# Substitutions in a minibinder against a TerB family tellurite resistance protein

The binder covered a surface of helices and loops on a TerB family tellurite resistance protein from unclassified Ignavibacteria. Aliphatic and aromatic side chains lay there among charged residues and exposed loop backbone, and the 90-residue minibinder met them with two helices. All structures and binding effects described here were inferred by computation, not measured.

Target sequence: MFTILDKSNYLKGLLIVAKMNNKIEDGEKDIISSASSRFGFSQDFINETIQNILANDFVPNTPIQFSKPAVAQEFIGECLKLVISKENPAPRELLWLSEVAKINKLENEWFLKEKRSLQKKK

Starting binder sequence: LKVNMEGLTPKQRKMVFIRIAEMYFREFLNRMDEKLGKIAKRYAKKAKKLGNDKKKLKKLDKEMQKELVKLWRKEEKKFEKAVIEAKAEN

Backbone model:
């Protein structure tokens, strides 16, 4: 299950990934809102947070550690969907997600398999 | 932060904790935005002194990135502590 910190870090992580190209598209906003409202965050809070991140000149992309690997797996899966939805996905997004997998003790083979699976559905 | 939970159902208590987490998340973002502005201003002054020296400007940018990562981690710890303490107090 997701701790309250896991939920907050999940939202932060989605926003970090979405902003790596300094742009959050409408489809990405919908993915972020859907994933975050599932946790009970209000739509007003989600919209405000998206707006604050867009206005920020710099958001560091430090890897995020979750309470357990299963939470990180769900986060990485959702981020891969977000990256695939972009017209020109950046290699640095995929690199960052591989570092998140590593810090959360997920095997590189799992990450590569998950990436290939979602790329096939593209 | 201590909040009166008397008379709330378990579902209502969860919602109150989520609103508390939202409050601390907003505070985290506000503090980041405020402190990022100060760091950016300081590094802009340093960059002016370097003129068009591309090597020194690249080095300065790397120094700024390191400082911003440290700030983010510090503020994340404050946010995490506040949420953990609020849950423990209630």
């Amino acid at each position: 299950m997701f701790t309250i910190l896991d939920k907050s870090n999940y939202l932060k992580g989605l926003l970090i990934v979405a902003k790596m190209n300094n742009k959050i598209e409408d489809g990405e906003k919908d993915i972020i809102s859907s994933a975050s409202s599932r946790f009970g965050f209000s739509q007003d809070f989600i919209n405000e947070t998206i707006q604050n991140i867009l206005a920020n000149d710099f958001v560091p992309n430090t890897p995020i550690q979750f309470s357990k690997p299963a939470v990180a797996q769900e986060f990485i899966g959702e981020c891969l969907k977000l990256v695939i939805s972009k017209e020109n996905p950046a290699p640095r997004e995929l690199l960052w997600l591989s570092e998140v997998a590593k810090i959360n003790k997920l095997e590189n083979e799992w990450f590569l398999k998950e990436k290939r699976s979602l790329q096939k559905k593209k | 932060l201590k909040v009166n939970m008397e008379g709330l159902t378990p579902k209502q208590r969860k919602m109150v904790f989520i609103r508390i987490a939202e409050m601390y998340f907003r505070e985290f973002l506000n503090r980041m935005d405020e402190k990022l502005g100060k760091i950016a201003k300081r590094y802009a002054k340093k960059a002016k002194k370097l003129g068009n020296d591309k090597k020194k400007l690249k080095k300065l940018d790397k120094e700024m990135q390191k400082e911003l990562v440290k700030l983010w981690r510090k503020e994340e710890k404050k946010f995490e502590k506040a949420v953990i303490e609020a849950k423990a107090e209630n």

Each trial was made from, and compared with, the best design so far, called the template. Substitutions always refer to the binder.

## Trial 1: Glu80Leu

Glu80, in the binder's second helix, rested against target Leu5. With leucine there, predicted binding was far weaker, and the complex could not be modelled reliably. Although leucine looks a natural partner for Leu5, this position may need a polar group that can also face water.

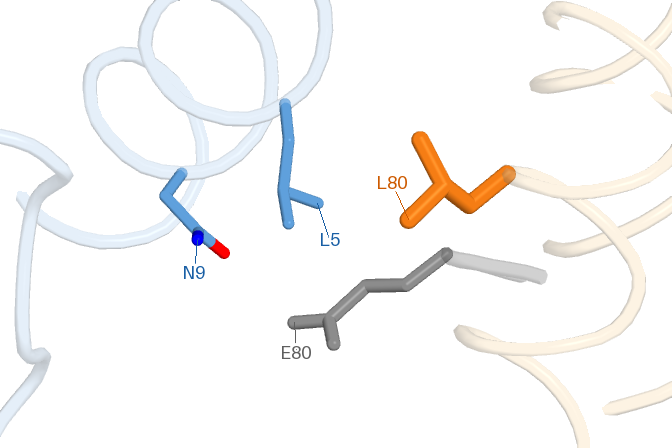
Glu80Leu beside target Leu5 and Asn9, with the old side chain in gray, the new one in orange and target residues in blue. Throughout, dashed lines are the polar contacts of just the one model drawn; the discussion ignores those that don't recur across predictions.

## Trial 2: Arg19Phe + Phe28Ala

In the first helix, Arg19 hydrogen-bonded to the backbone of target Gly40, and Phe28 lay against target Lys12. The variant was predicted to bind far worse, with no dependable placement on the target. Phenylalanine's side chain cannot donate a hydrogen bond and alanine offers little packing surface, so either substitution could have been responsible.

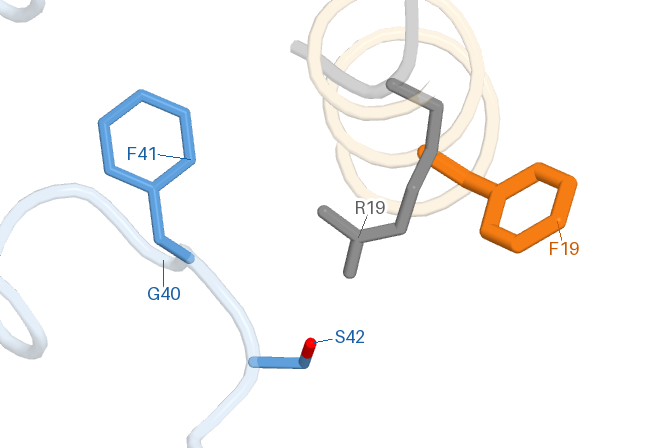
Arg19Phe with target Gly40, Phe41 and Ser42.

## Trial 3: Gln65Val

Gln65, in the second helix, packed against target Phe58. Valine left predicted binding about the same, and the template was kept. The shorter side chain only grazed the ring, suggesting that close contact from this position mattered little.

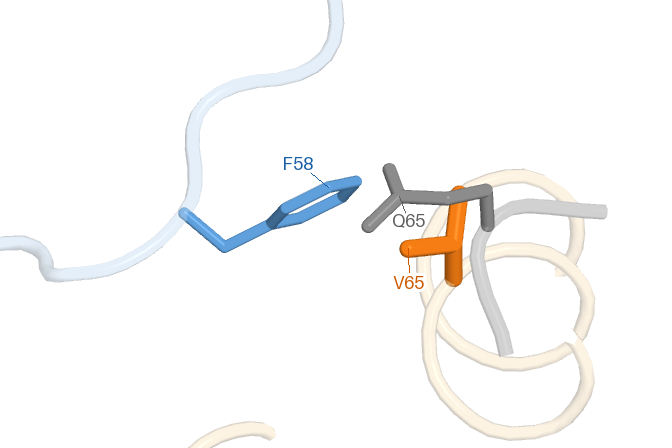
Gln65Val beside target Phe58.

## Trial 4: Lys87Glu

Lys87, near the end of the second helix, had no lasting contact with the target. The glutamate variant was predicted to bind better and became the template. Glu87 settled against target Ile4. That residue begins a helix, where free backbone NH groups probably suit a negative charge better than a positive one.

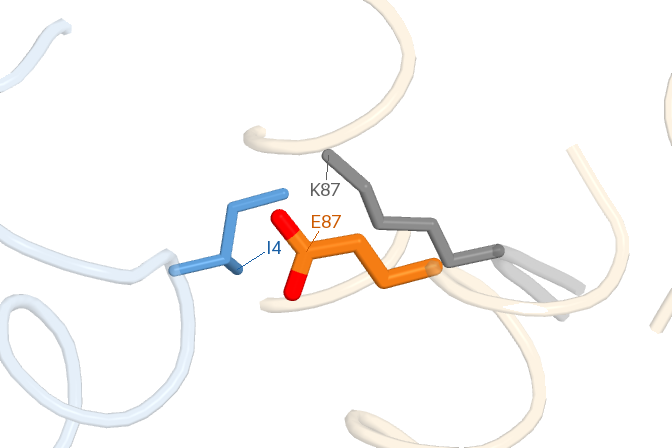
Lys87Glu beside target Ile4.

## Trial 5: Lys14Glu + Phe17Leu

Both positions lay in the first helix, where Lys14 had no regular target partner and Phe17 touched target Ile4. The modelled interaction got stronger, and both substitutions were carried forward.

Glu14 formed a salt bridge with target Lys7, while Leu17 stayed against Ile4. Binder Ile18 now reached Ile4 too, Glu87 hydrogen-bonded to its backbone, and Glu76 packed against target Lys12. Charge pairing, a closer fit around Ile4, or both may have helped; the substitutions were not tested separately.

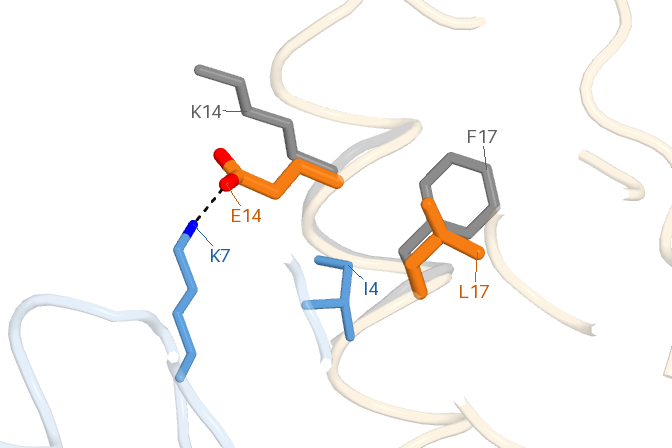
Lys14Glu + Phe17Leu with target Ile4 and Lys7.

## Trial 6: Phe25Ile + Glu87Ser

Phe25, in the first helix, sat among target Leu11, Lys12, Phe45 and Thr49, while Glu87 held target Ile4 through packing and a backbone hydrogen bond. This variant was expected to be a far weaker binder.

Ile25 touched target Ser8, Phe41 and Phe45, Ser87 hardly reached Ile4, and binder Glu76 stopped packing against Lys12. The smaller side chains probably underfilled the space between target helices and loosened the hold on Ile4, though their shares of the loss are unknown.

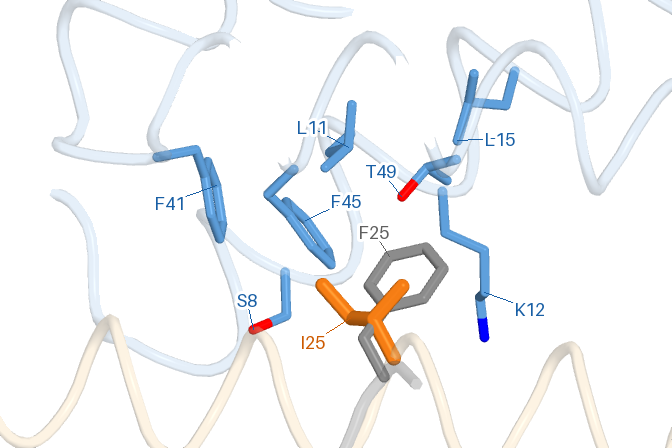
Phe25Ile among target Ser8, Leu11, Lys12, Phe41, Phe45 and Thr49.

## Trial 7: Met32Tyr

Met32, in the first helix, made no consistent target contact. Predicted binding was stronger with tyrosine, which joined the template. Tyr32 hydrogen-bonded to the backbone of target Phe58, and binder Val69 gained packing against target Phe58 and Pro60, although Glu76 lost its packing against target Lys12. The rigid ring probably held its hydroxyl where it could secure the target loop.

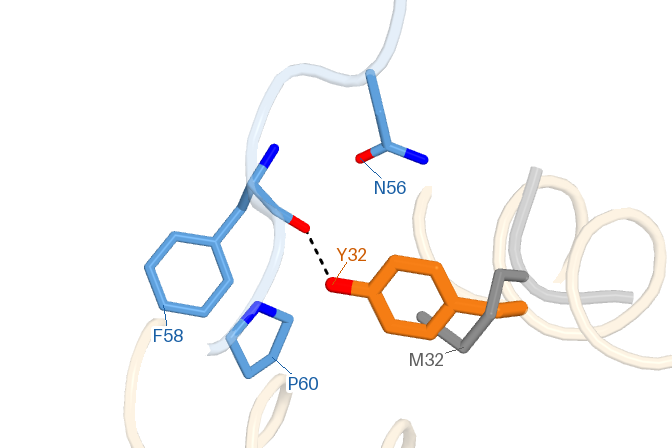
Met32Tyr with target Asn56, Phe58 and Pro60.

## Trial 8: Phe25Tyr

Phe25 was surrounded by target Ser8, Leu11, Lys12, Phe45 and Thr49. Adding a hydroxyl made the design less likely to bind, by the model. Of those partners, Tyr25 kept only Phe45 and Thr49. Binder Tyr32 lost its hydrogen bond and Phe79 left target Leu5, while Glu87 gained contact with target Thr3. The hydroxyl may have fitted poorly in this largely nonpolar site and shifted the binder.

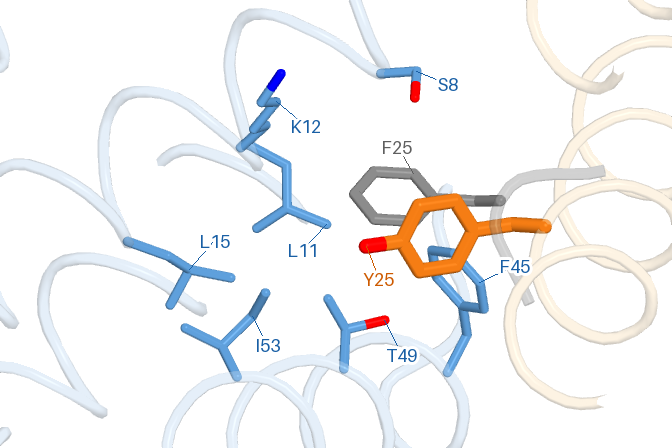
Phe25Tyr among target Ser8, Leu11, Lys12, Phe45 and Thr49.

## Trial 9: Glu76Asn

Glu76, in the second helix, formed a salt bridge with target Lys12. The modelled interaction was essentially unchanged by asparagine, so glutamate stayed. Asn76 hydrogen-bonded to the same lysine, and binder Phe79 gained packing against it. Together these contacts apparently made up for the lost charge pair.

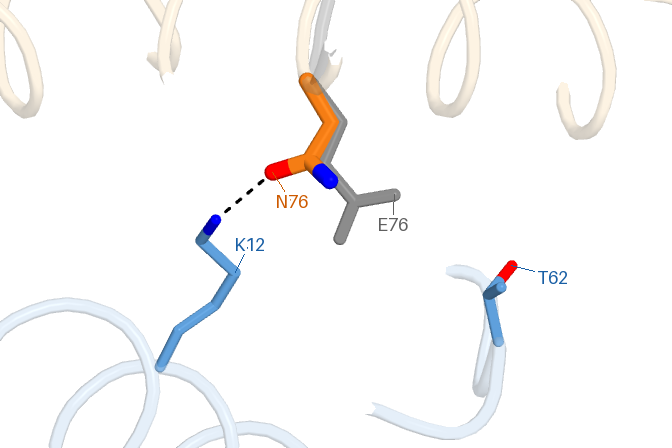
Glu76Asn with target Lys12 and Thr62.

## Trial 10: Leu36Gly

Leu36, in the first helix, only brushed target Asn56 and Phe58. The glycine variant was predicted to bind about equally well and was not adopted. Gly36 had no persistent target contact, which suggests that leucine had contributed little in this template.

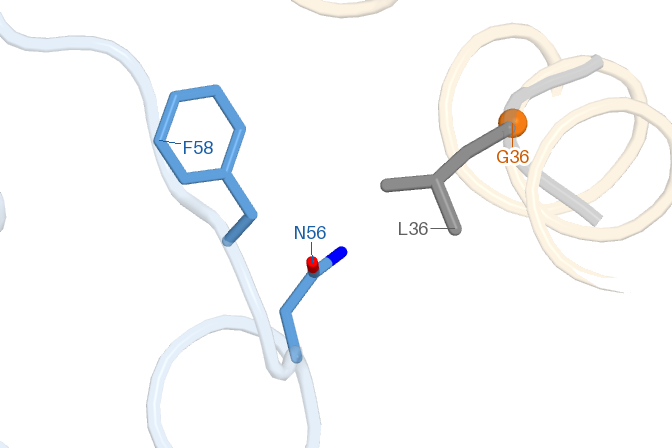
Leu36Gly near target Asn56 and Phe58.

## Trial 11: Glu22His + Glu76Leu

Glu22, in the first helix, lay against target Phe41 and Phe45 and hydrogen-bonded to the backbone of Ser42. Glu76 paired with target Lys12. Replacing both made predicted binding far weaker, and no trustworthy arrangement of the complex emerged. Histidine may have failed to reproduce the backbone bond, and leucine offers lysine no polar partner, but the effects could not be separated.

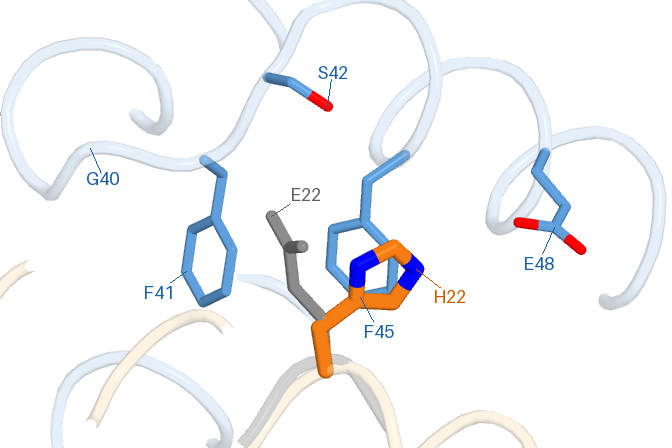
Glu22His with target Gly40, Phe41, Ser42, Phe45 and Glu48.

## Trial 12: Glu80Asn

Glu80 still rested against target Leu5. With asparagine, the design was expected to be a comparable binder, and the template did not change. Asn80 kept the Leu5 contact. Alongside the leucine result, obtained on an earlier template, this suggests that polarity mattered here more than charge.

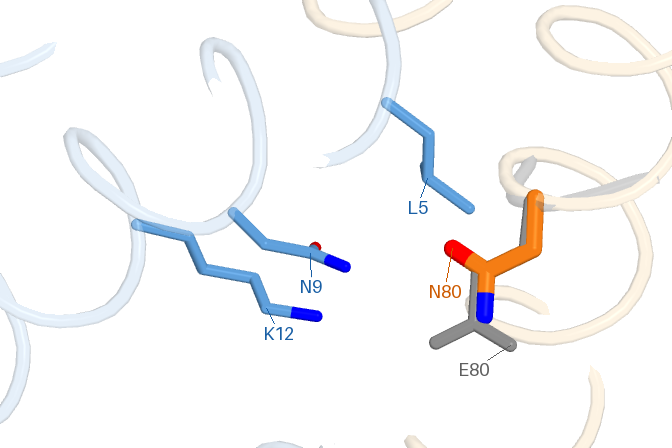
Glu80Asn with target Leu5, Asn9 and Lys12.

## Trial 13: Glu87Trp

Glu87 packed against target Ile4 and hydrogen-bonded to its backbone. The tryptophan variant was predicted to bind worse. Despite its size, Trp87 made only glancing contact with Ile4, and the hydrogen bond disappeared. Bulk seemingly could not replace a carboxylate at the start of the target helix.

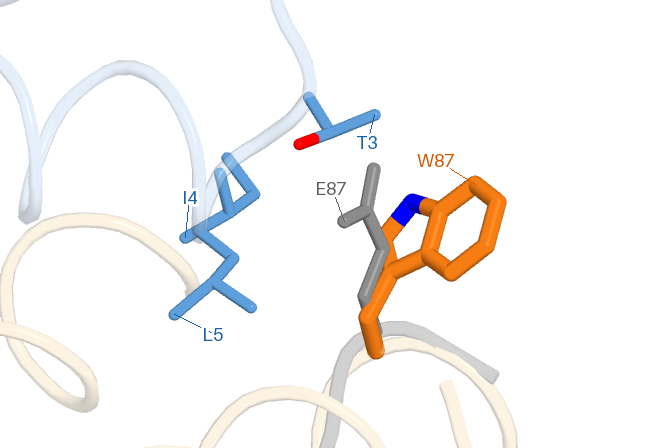
Glu87Trp with target Thr3, Ile4 and Leu5.

## Trial 14: Asp33Leu + Glu76Gln

Asp33, in the first helix, hydrogen-bonded to target Asn56, and Glu76 made its salt bridge with target Lys12. The modelled interaction got weaker. Leu33 merely packed against Asn56 and Gln76 scarcely met target Asn9 and Lys12, although binder Phe28 gained contact with that lysine. Losing either polar interaction, or both, could explain the decline.

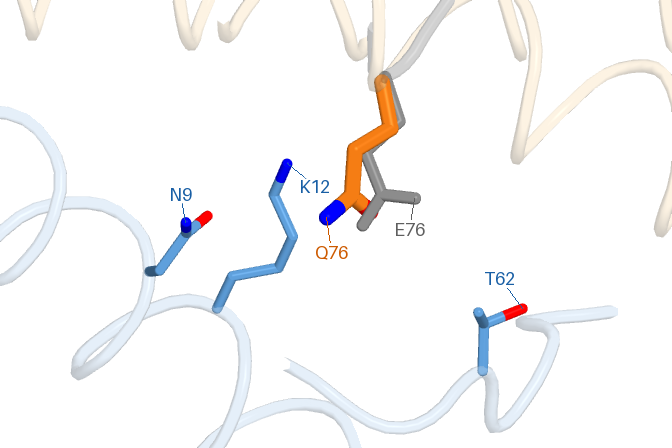
Glu76Gln with target Asn9, Lys12 and Thr62.

## Trial 15: Ile84Arg

Ile84, in the second helix, touched target Leu5. Predicted binding held about level with arginine, and isoleucine was retained. Arg84 only skimmed Leu5, so this contact was probably dispensable, perhaps because neighbouring binder residues also covered that leucine.

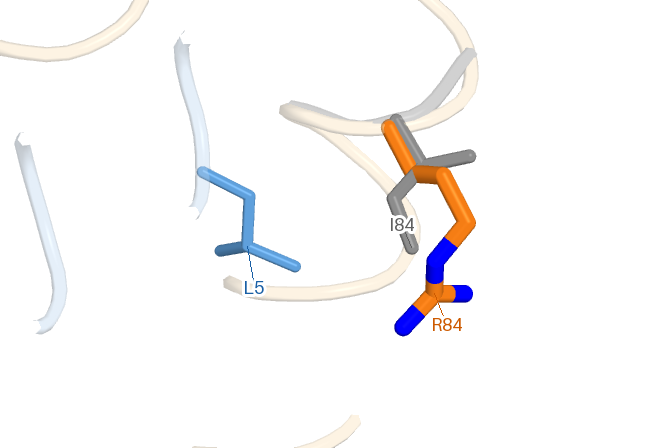
Ile84Arg beside target Leu5.

## Trial 16: Asp33Tyr + Glu87His

Asp33 hydrogen-bonded to target Asn56, and Glu87 to the backbone of target Ile4. By the model, the double variant was less likely to bind.

Tyr33 packed against target Asn52 and Asn56 and bonded to the Asn52 backbone, while His87 hardly touched Ile4. Target Phe58 exchanged binder Gln65 and Val69 for Leu36 and Met64. Binder Tyr32 gained target Pro60, and Phe25 lost target Leu11. A cost from removing Glu87 would agree with trial 13, but Tyr33 may also have contributed.

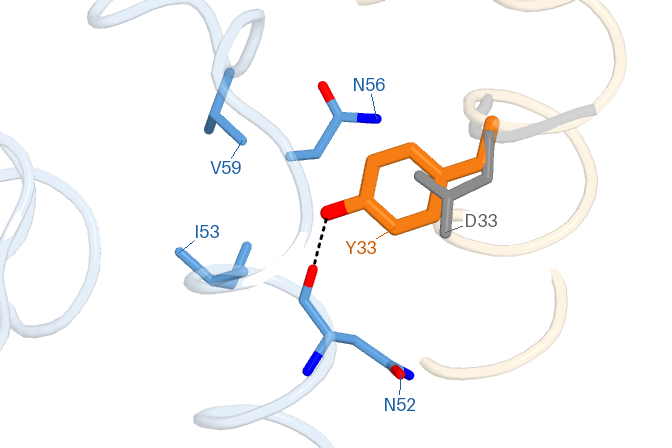
Asp33Tyr with target Asn52, Ile53, Asn56 and Val59.

## Trial 17: Gln65Val

Gln65 still lay against target Phe58, now in a template containing Tyr32. Valine again made no appreciable difference to predicted binding and was not carried forward. This time it packed against the ring, so the position seemed tolerant whether the contact was close or faint.

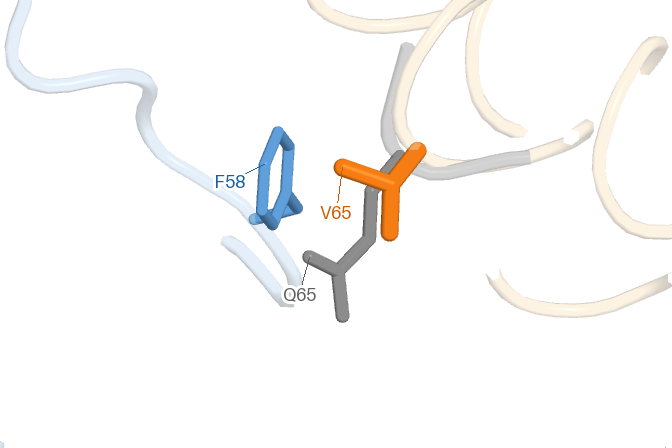
Gln65Val with target Phe58.

## Trial 18: Arg26Met

Arg26, in the first helix, lay along target Phe45 and Glu48 and formed a salt bridge with the latter. The methionine variant was predicted to bind about as well, leaving the template in place. Met26 preserved the packing without the salt bridge, suggesting that a long side chain was sufficient here.

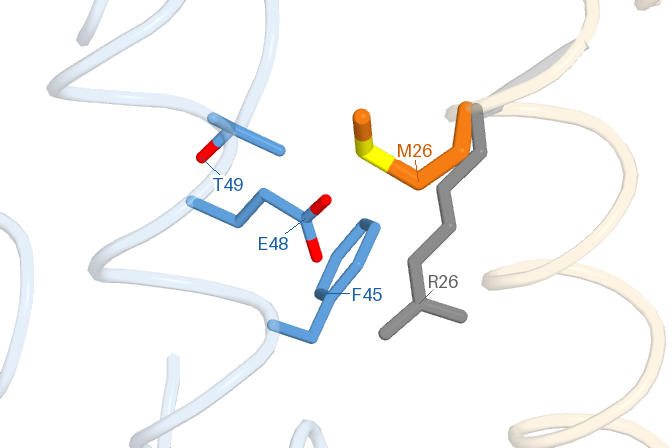
Arg26Met with target Phe45, Glu48 and Thr49.

## Overall best: Lys14Glu + Phe17Leu + Met32Tyr + Lys87Glu

The template established in trial 7 was the best design of the series. It was predicted to bind far better than the start, and its interface was modelled with confidence.

Final binder sequence: LKVNMEGLTPKQREMVLIRIAEMYFREFLNRYDEKLGKIAKRYAKKAKKLGNDKKKLKKLDKEMQKELVKLWRKEEKKFEKAVIEAEAEN

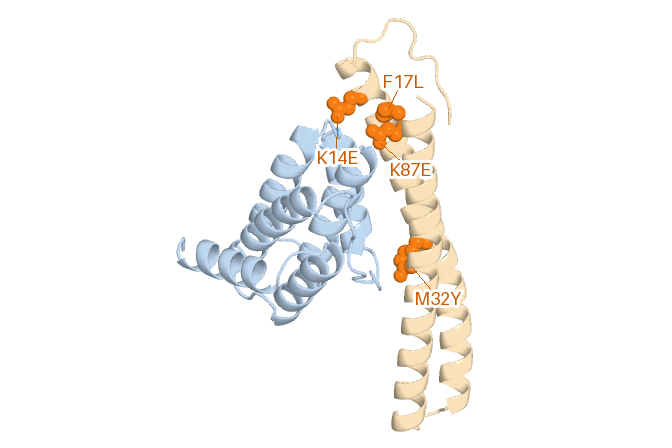
The whole final complex, with the target in pale blue, the binder in pale orange and side chains that differ from the start as orange spheres.

## What this target wants from a binder

The predictions favored a nonpolar centre, with binder Phe25 seated among target Ser8, Leu11, Lys12, Phe45 and Thr49. Around it, binder Leu17, Ile18, Phe79 and Val83 covered target Ile4 and Leu5, while binder Leu68, Val69 and Trp72 covered the target loop from Phe58 to Pro60. Most of these surrounding positions were never varied, so their roles rest on modelled contacts alone.

At the edges, the predictions favored side chains that hydrogen-bond to target backbone: glutamate at binder position 87 for Ile4, and tyrosine at 32 for Phe58. Glutamate at 14, opposite target Lys7, was favored together with leucine at 17. Binder Arg19, Glu22 and Asp33 also made hydrogen bonds and appear worth keeping, although each was replaced only alongside another substitution. Positions 76 and 80 accepted neutral, polar asparagine, and positions 26, 36, 65 and 84 tolerated the replacements tried.

The predictions argued against a hydroxyl on the ring at 25, leucine at 80 and tryptophan at 87, and against shrinking 25 and 87 together. Every variant that gave up one of the template's hydrogen bonds to target backbone was expected to be a weaker binder.